The target was a bacterial SnoaL-like domain-containing protein.

Target sequence: MTDPILQAPALHQTLSEWWDAIIGLTLDSPQSAWDAMTAFLAEDCVLYFGGMDAPASKGIDAVIADLKKTLVYWKMLQRRVIVHGLDASATTVFATMNNHLEILGEPLDYPETEVVTFNEAGKIARYELYCDPSPIKAVFAAKHEASRSAGPSGLQPASPRTI

Starting minibinder: GREFVLSMLNGLPEEQREEAREELEKALDKYEEAKEEGGEAAREAKEELVEVIDKIGDEIVEYMEKLQKEDPKKYKKKVKNMTAPVFPYPFIS

In silico complex, binder last:
Amino acid sequence: MTDPILQAPALHQTLSEWWDAIIGLTLDSPQSAWDAMTAFLAEDCVLYFGGMDAPASKGIDAVIADLKKTLVYWKMLQRRVIVHGLDASATTVFATMNNHLEILGEPLDYPETEVVTFNEAGKIARYELYCDPSPIKAVFAAKHEASRSAGPSGLQPASPRTI
Amino acid sequence: GREFVLSMLNGLPEEQREEAREELEKALDKYEEAKEEGGEAAREAKEELVEVIDKIGDEIVEYMEKLQKEDPKKYKKKVKNMTAPVFPYPFIS
């Protein structure tokens, strides 16, 4: 079966290069680095980069703003693709991943699936992220609990926990 | 949860937190009341809440961008001590 997977290598390579550009970004990256990342995107792109339960980033300016908000606490150390494929139209690709993240400086292995649709110019027009936010929530919950325990109860033998 | 969303305010400079808290609490209160009614009212109140969260998030990013350039040690400490994301939408419900 050569057609779906062998017809996808260019799109999966483009997606990998886009992620390489994202991995290189920090809040203080020069405009040229931001331009290199957004060059992969359609002008009217719609990205669910925070998962399907979050509002989409619509258009280049929104993507930049929302990615900056994400980069405050999130970093992709390594994108690790487990399985990938292509739909029959050869314009939508998917990848299941177990990504190496840093959330608030804490390493996290994080399963996620992305579904990515390219337009006729080969630009990313739609990005959908499917993931379970619970492990990320757990990092934030642990930090929240630690801040409560450290403040009022540094010498107490036990503190109630609140989620 | 409400407290989890409110902890995003820790991303702001201290002098900005009280005003932002007032605005965020009003939007949260409106959403929590409208959620019990359901339908259009809940949808509209959620949109308003999202707008307030986006505004506060933009202010946090502006501060963090300045901090990363001017005081990288303080930036790293602030990130490490965060208790909510700048982008807390998955945690609202």

All structures were computed, and the effect of each sequence change was inferred from the modelled interface rather than measured.

The first variant put glutamine in place of the binder's Tyr89, a loop residue that rested on the target's Ala54 and Pro55. The calculation disfavored it. Gln89 reached only Pro55, suggesting that a broad ring covered this target loop better than a flexible amide.

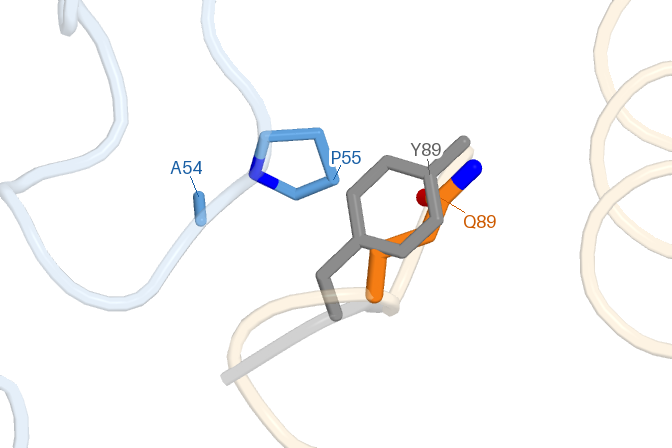
Glutamine in place of Tyr89 near Ala54 and Pro55, with the old side chain gray, the new one orange and target residues blue. In every panel, a dashed line is a polar contact in that particular model; the text follows the consensus of the predictions, so the two can differ.

In the binder's third helix, glutamine went in place of Asp54, which formed a salt bridge and a backbone hydrogen bond with the target's Lys69. This was also disfavored. Gln54 only grazed the lysine, and probably suffered for giving up both bonds with nothing in exchange.

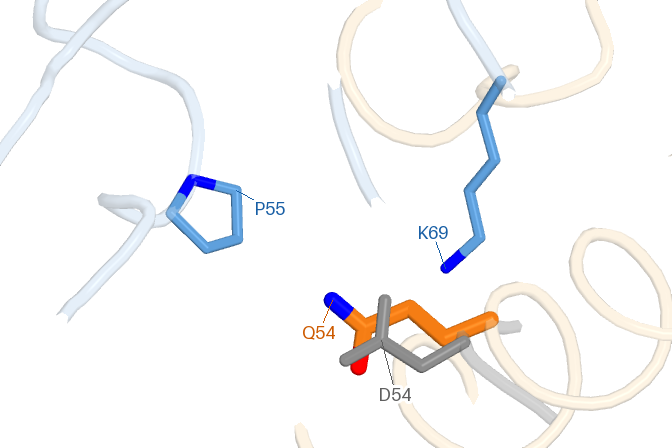
Glutamine in place of Asp54, with the target's Pro55 and Lys69.

Aspartate in place of Glu65 shortened a side chain on the same helix that lay against the target's Lys68 and paired with its charge. The calculation strongly disfavored the edit. Asp65 merely brushed the target's Leu27 and Asp28; the charge was unchanged, but apparently could no longer reach the lysine.

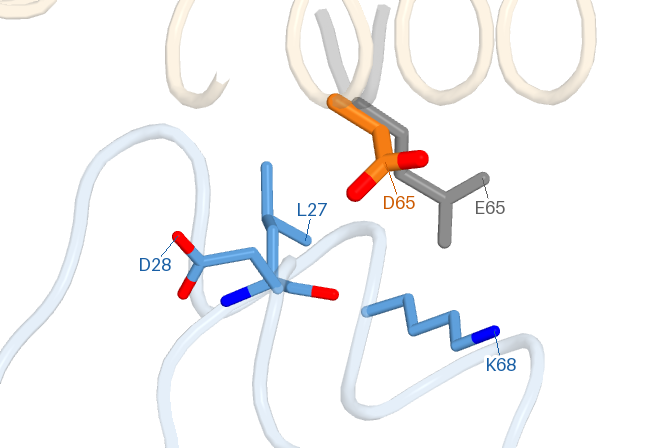
Aspartate in place of Glu65, with the target's Leu27, Asp28 and Lys68.

Next came proline in place of Asp58, another third-helix residue salt-bridged to the target's Lys69. It was heavily disfavored, and the binder could not be placed reliably. Proline removes the charge and cannot donate a helical backbone hydrogen bond, and either could have been responsible.

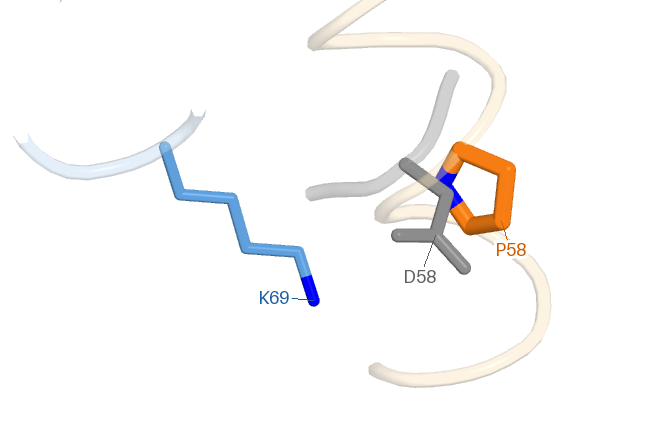
Proline in place of Asp58 near the target's Lys69, overlaid on the earlier design's pose.

Proline was then tried in place of Val86, which contacted the target's Lys69 and Val72 from the binder's C-terminal loop. The calculation favored this variant, and it became the baseline. Pro86 kept both contacts and added Tyr73. Elsewhere, the binder's Met82 gained the target's Phe140, while Glu65 stopped packing against Lys68. The ring may have stiffened the loop in a shape that suited the target's helix.

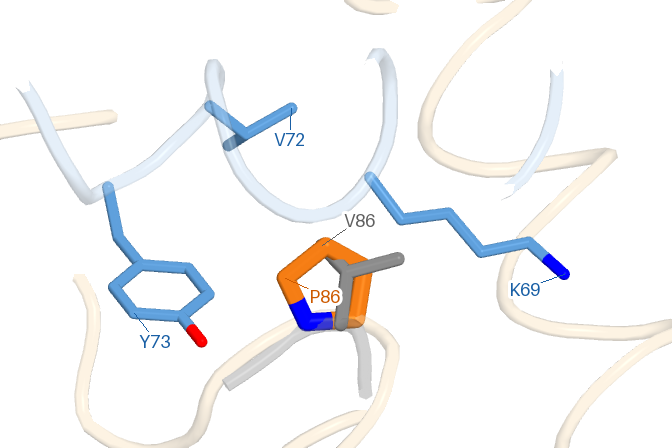
Proline in place of Val86, with the target's Lys69, Val72 and Tyr73.

One variant combined glutamate in place of Tyr89, which now lay on the target's Pro55, with glycine in place of the terminal Ser93, which had no stable contact. The pair was disfavored. Glu89 touched Ala54 and Pro55, Gly93 remained free, and the binder's Met82 lost Phe140. Removing the aromatic ring was a plausible cause, though this variant could not separate the edits.

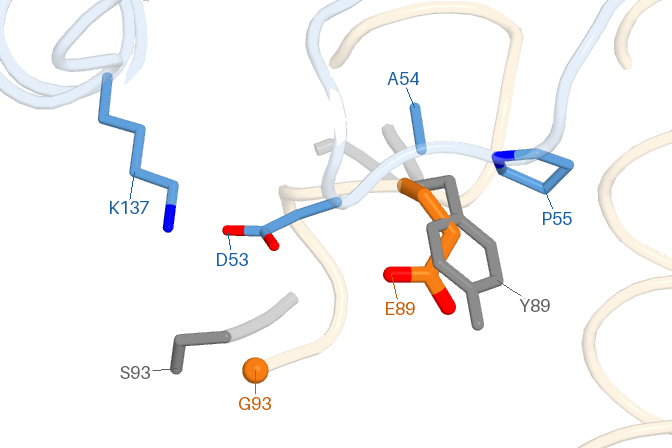
Glutamate in place of Tyr89 and glycine in place of Ser93, with the target's Asp53, Ala54, Pro55 and Lys137.

Alanine in place of Thr83 trimmed a loop residue that sat against the target's Lys143 and His144. The calculation disfavored the change. Ala83 only skimmed Phe140 and His144, and the binder's Val79 and Met82 lost contact with Leu104 and Phe140, respectively. Threonine's extra bulk seemed to help seat this whole stretch.

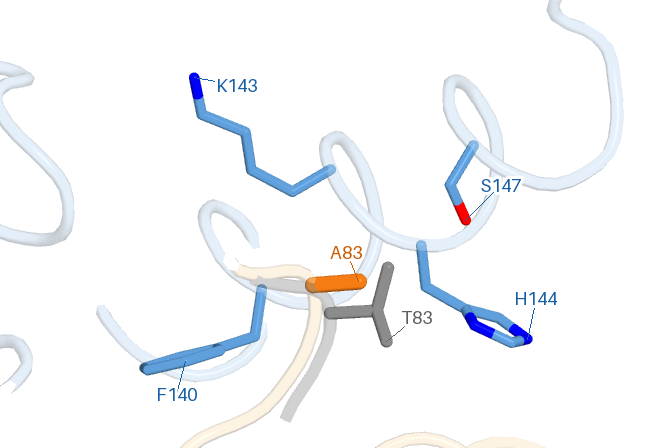
Alanine in place of Thr83, with the target's Phe140, Lys143, His144 and Ser147.

On the binder's first helix, glutamine was put in place of Glu3, which leaned on the target's His144 and formed a salt bridge with Arg148. The calculation was essentially indifferent, so the baseline stood. Gln3 retained just a light touch on His144, implying that the charge pair contributed little.

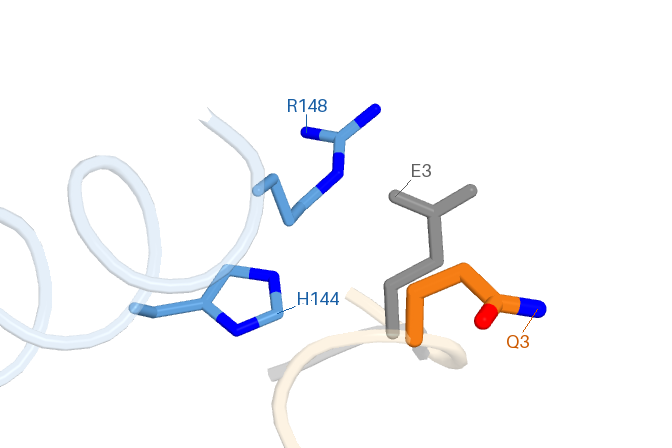
Glutamine in place of Glu3, with the target's His144 and Arg148.

Two loop edits came together: glutamine in place of Ala84, which grazed the target's Phe140, and methionine in place of Pro85, which lay against Tyr73 and Phe140. They were neither favored nor disfavored, and were not kept. Each new residue repeated its predecessor's contacts, although the binder's Phe4 and Met82 lost Phe140, and Pro86 lost Lys69. Methionine may have been an adequate nonpolar partner for the two rings.

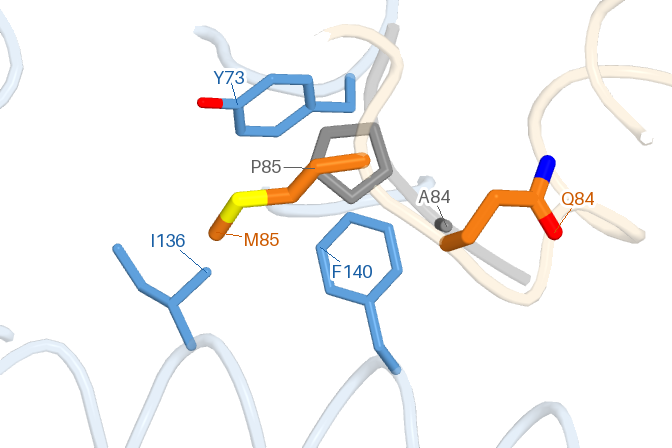
Glutamine in place of Ala84 and methionine in place of Pro85, with the target's Tyr73, Ile136 and Phe140.

Leucine in place of Met82 altered a loop residue spanning the target's Val72, Leu104 and Phe140. The calculation showed no real preference, and methionine stayed. Leu82 held only Leu104, while the binder's Gln68 gained a hydrogen bond to the backbone of the target's Leu27. That bond may have compensated, or the lost contacts may have mattered little.

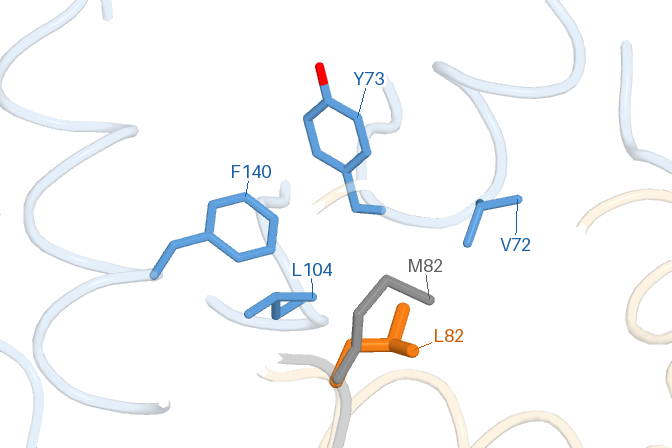
Leucine in place of Met82, with the target's Val72, Tyr73, Leu104 and Phe140.

Back on the third helix, aspartate went in place of Val61, which nestled against the target's Lys68 and Lys69. This was strongly disfavored and left no dependable pose. Although an acid beside two lysines might look attractive, valine probably lay on their hydrocarbon stems, where burying a charge would be costly.

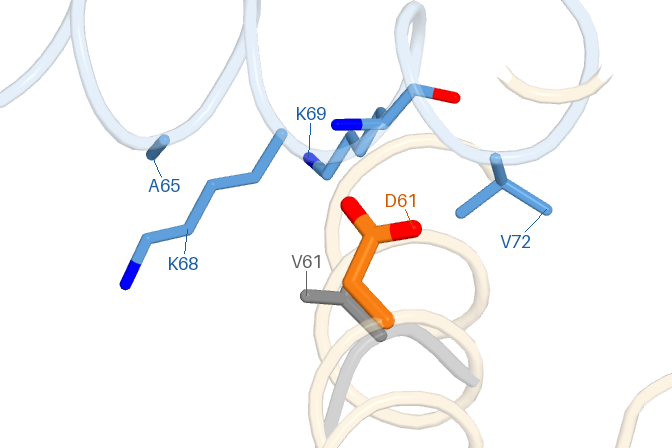
Aspartate in place of Val61, overlaid on the earlier design's pose, with the target's Ala65, Lys68, Lys69 and Val72.

Tyrosine was tried in place of Asp54, which bonded to the target's Lys69 but also sat near the like charge of Asp66. The variant came out about level with the baseline and was set aside. Tyr54 lay on Pro55 instead. That new contact, which glutamine had not made, may have combined with relief from repulsion to offset the lost bonds.

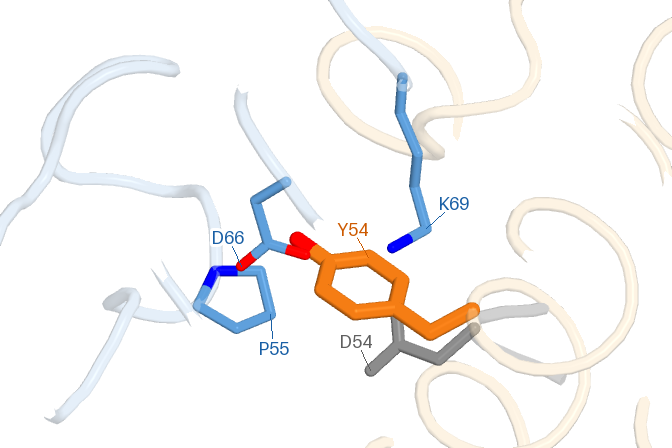
Tyrosine in place of Asp54, with the target's Pro55, Asp66 and Lys69.

Serine in place of Glu3 revisited the residue that met the target's His144 and Arg148. It made no appreciable difference to the calculation, and glutamate remained. Ser3 scarcely reached His144, again suggesting that neither length nor charge mattered much here.

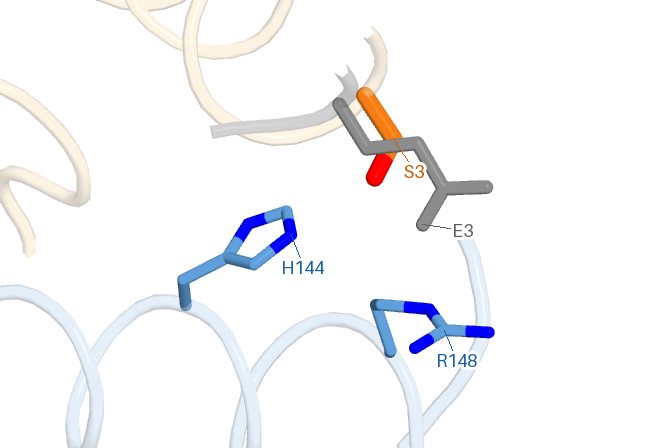
Serine in place of Glu3, with the target's His144 and Arg148.

Near the binder's C-terminus, proline went in place of Phe91, which pressed against the target's Lys137. The edit was disfavored. Pro91 found no lasting contact, and the binder's Met82 lost Phe140, though Gln68 gained its bond to Leu27. Proline probably lacked the ring's reach, and may also have redirected the tail.

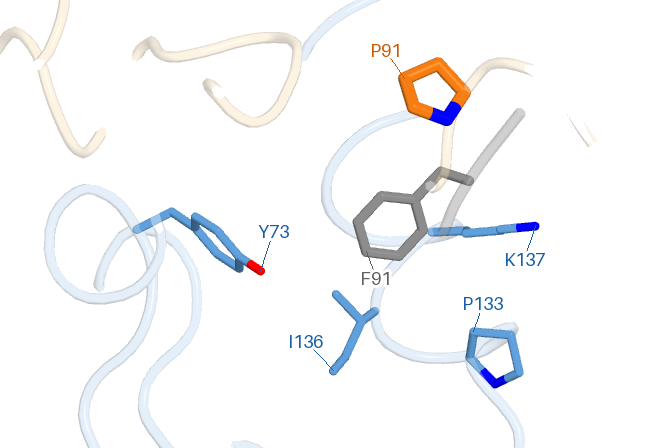
Proline in place of Phe91, with the target's Tyr73, Pro133, Ile136 and Lys137.

Another variant paired asparagine in place of Asp54, still bonded to the target's Lys69 and close to Asp66, with leucine in place of Pro90, which only brushed Lys137. The calculation favored the combination, making it the new baseline. Asn54 kept the backbone bond to Lys69 and traded the salt bridge for a hydrogen bond, with no charge to repel Asp66. Leu90 packed against Pro133 and Lys137 and made a backbone hydrogen bond to the latter. Either edit, or both, could have supplied the gain.

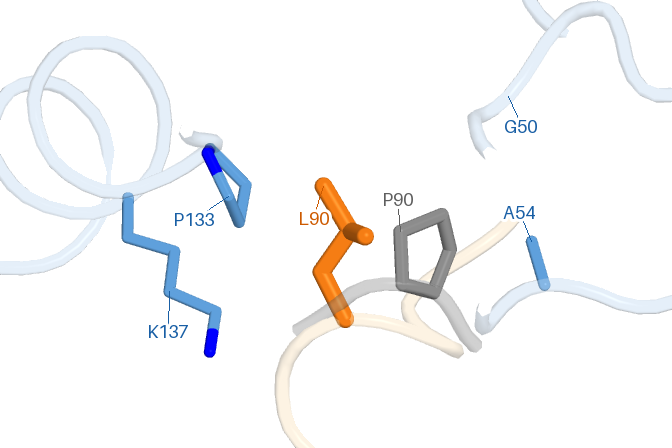
Leucine in place of Pro90, with the target's Gly50, Ala54, Pro133 and Lys137.

Isoleucine in place of Phe4 changed a first-helix residue lying on the target's Phe140 and His144. This variant was favored and was carried forward as the baseline. Ile4 contacted Ala141 and His144, while the binder's Asn54 lost its backbone bond to Lys69. The smaller, branched side chain may have fitted the target's helix more snugly, though the contacts alone did not explain the gain.

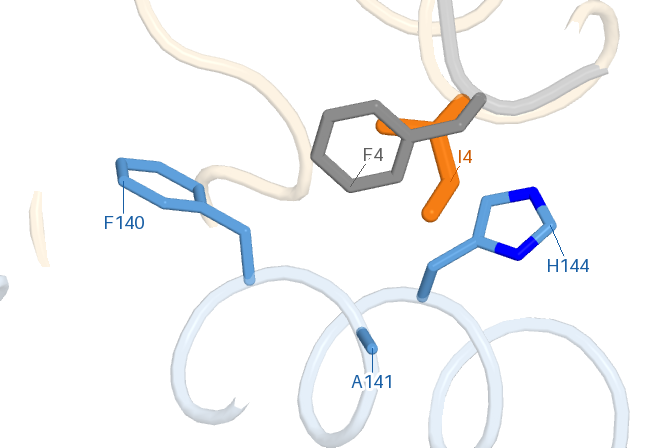
Isoleucine in place of Phe4, with the target's Phe140, Ala141 and His144.

Glutamate in place of Tyr89 was then tested alone; by now the tyrosine covered the target's Asp53, Ala54 and Pro55 and hydrogen-bonded to the backbone of Asp53. The calculation disfavored it. Glu89 kept Ala54 and Pro55 but lost Asp53, although the binder's Asn54 regained its backbone bond. Charge repulsion may have contributed, but neutral glutamine had also been disfavored, pointing to the missing ring as the shared cause.

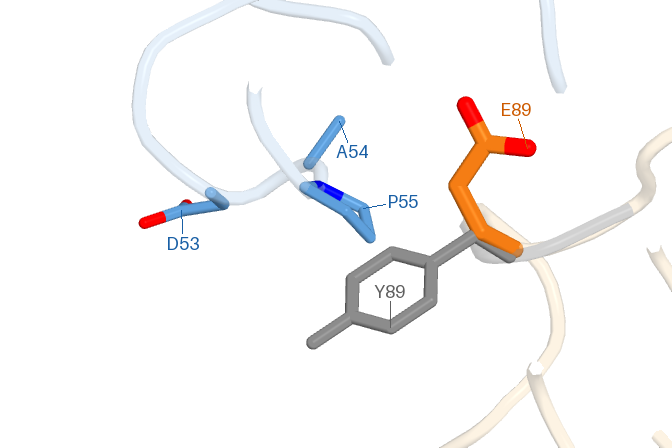
Glutamate in place of Tyr89, with the target's Asp53, Ala54 and Pro55.

Valine in place of Pro85, which contacted the target's Tyr73 and Phe140, was combined with glutamine in place of Phe87, which rested on Pro55. Together they were strongly disfavored. Val85 kept both partners, whereas Gln87 left Pro55 to touch Lys69 and hydrogen-bond to Thr70. The binder's Asn54 regained its backbone bond, but Lys80 lost one to Lys143, and Met82 lost Val72 and Phe140. The loop had probably shifted, though neither edit could be blamed individually.

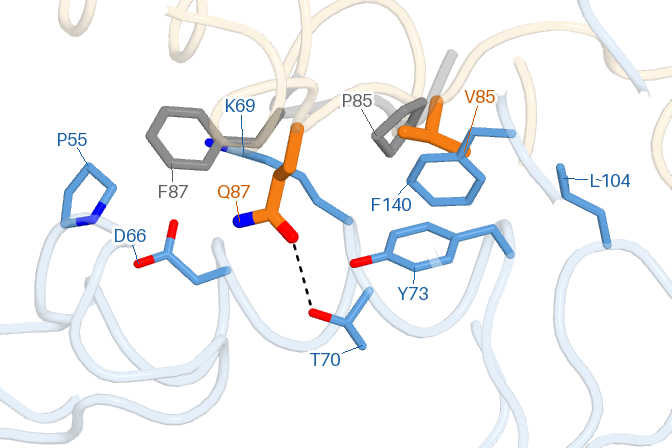
Valine in place of Pro85 and glutamine in place of Phe87, with the target's Pro55, Asp66, Lys69, Thr70, Tyr73, Leu104 and Phe140.

The best design carried Ile4, Asn54, Pro86 and Leu90. The calculation strongly favored it over the start, and its predicted interface was confident.

Final sequence: GREIVLSMLNGLPEEQREEAREELEKALDKYEEAKEEGGEAAREAKEELVEVINKIGDEIVEYMEKLQKEDPKKYKKKVKNMTAPPFPYLFIS

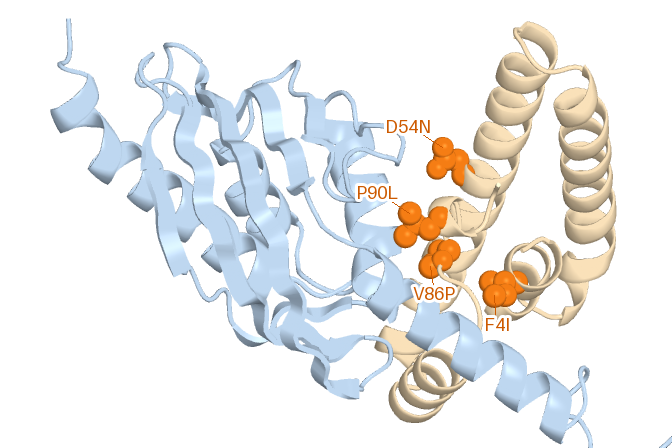
The final complex, with the target pale blue, the binder pale orange and side chains that differ from the start as orange spheres.

The predictions favored a binder that engaged this target mainly through a helix and a long loop. On the helix, they favored nonpolar Val61 against the target's Lys68 and Lys69, flanked by Asp58 and the full reach of Glu65 for salt bridges. In the loop, they favored Thr83 against the target's Lys143 and His144, proline at 86 against Val72 and Tyr73, and aromatic rings at 89 and 91 for Asp53 to Pro55 and for Lys137. Isoleucine was preferred at binder position 4, while Asn54 and Leu90 were supported only as a pair. Position 3 was permissive, and 82 accepted leucine.

The predictions argued against a charge at binder position 61, a shorter acid at 65, proline at 58 or 91, glutamine at 54, alanine at 83, flexible polar side chains at 89, and Val85 together with Gln87.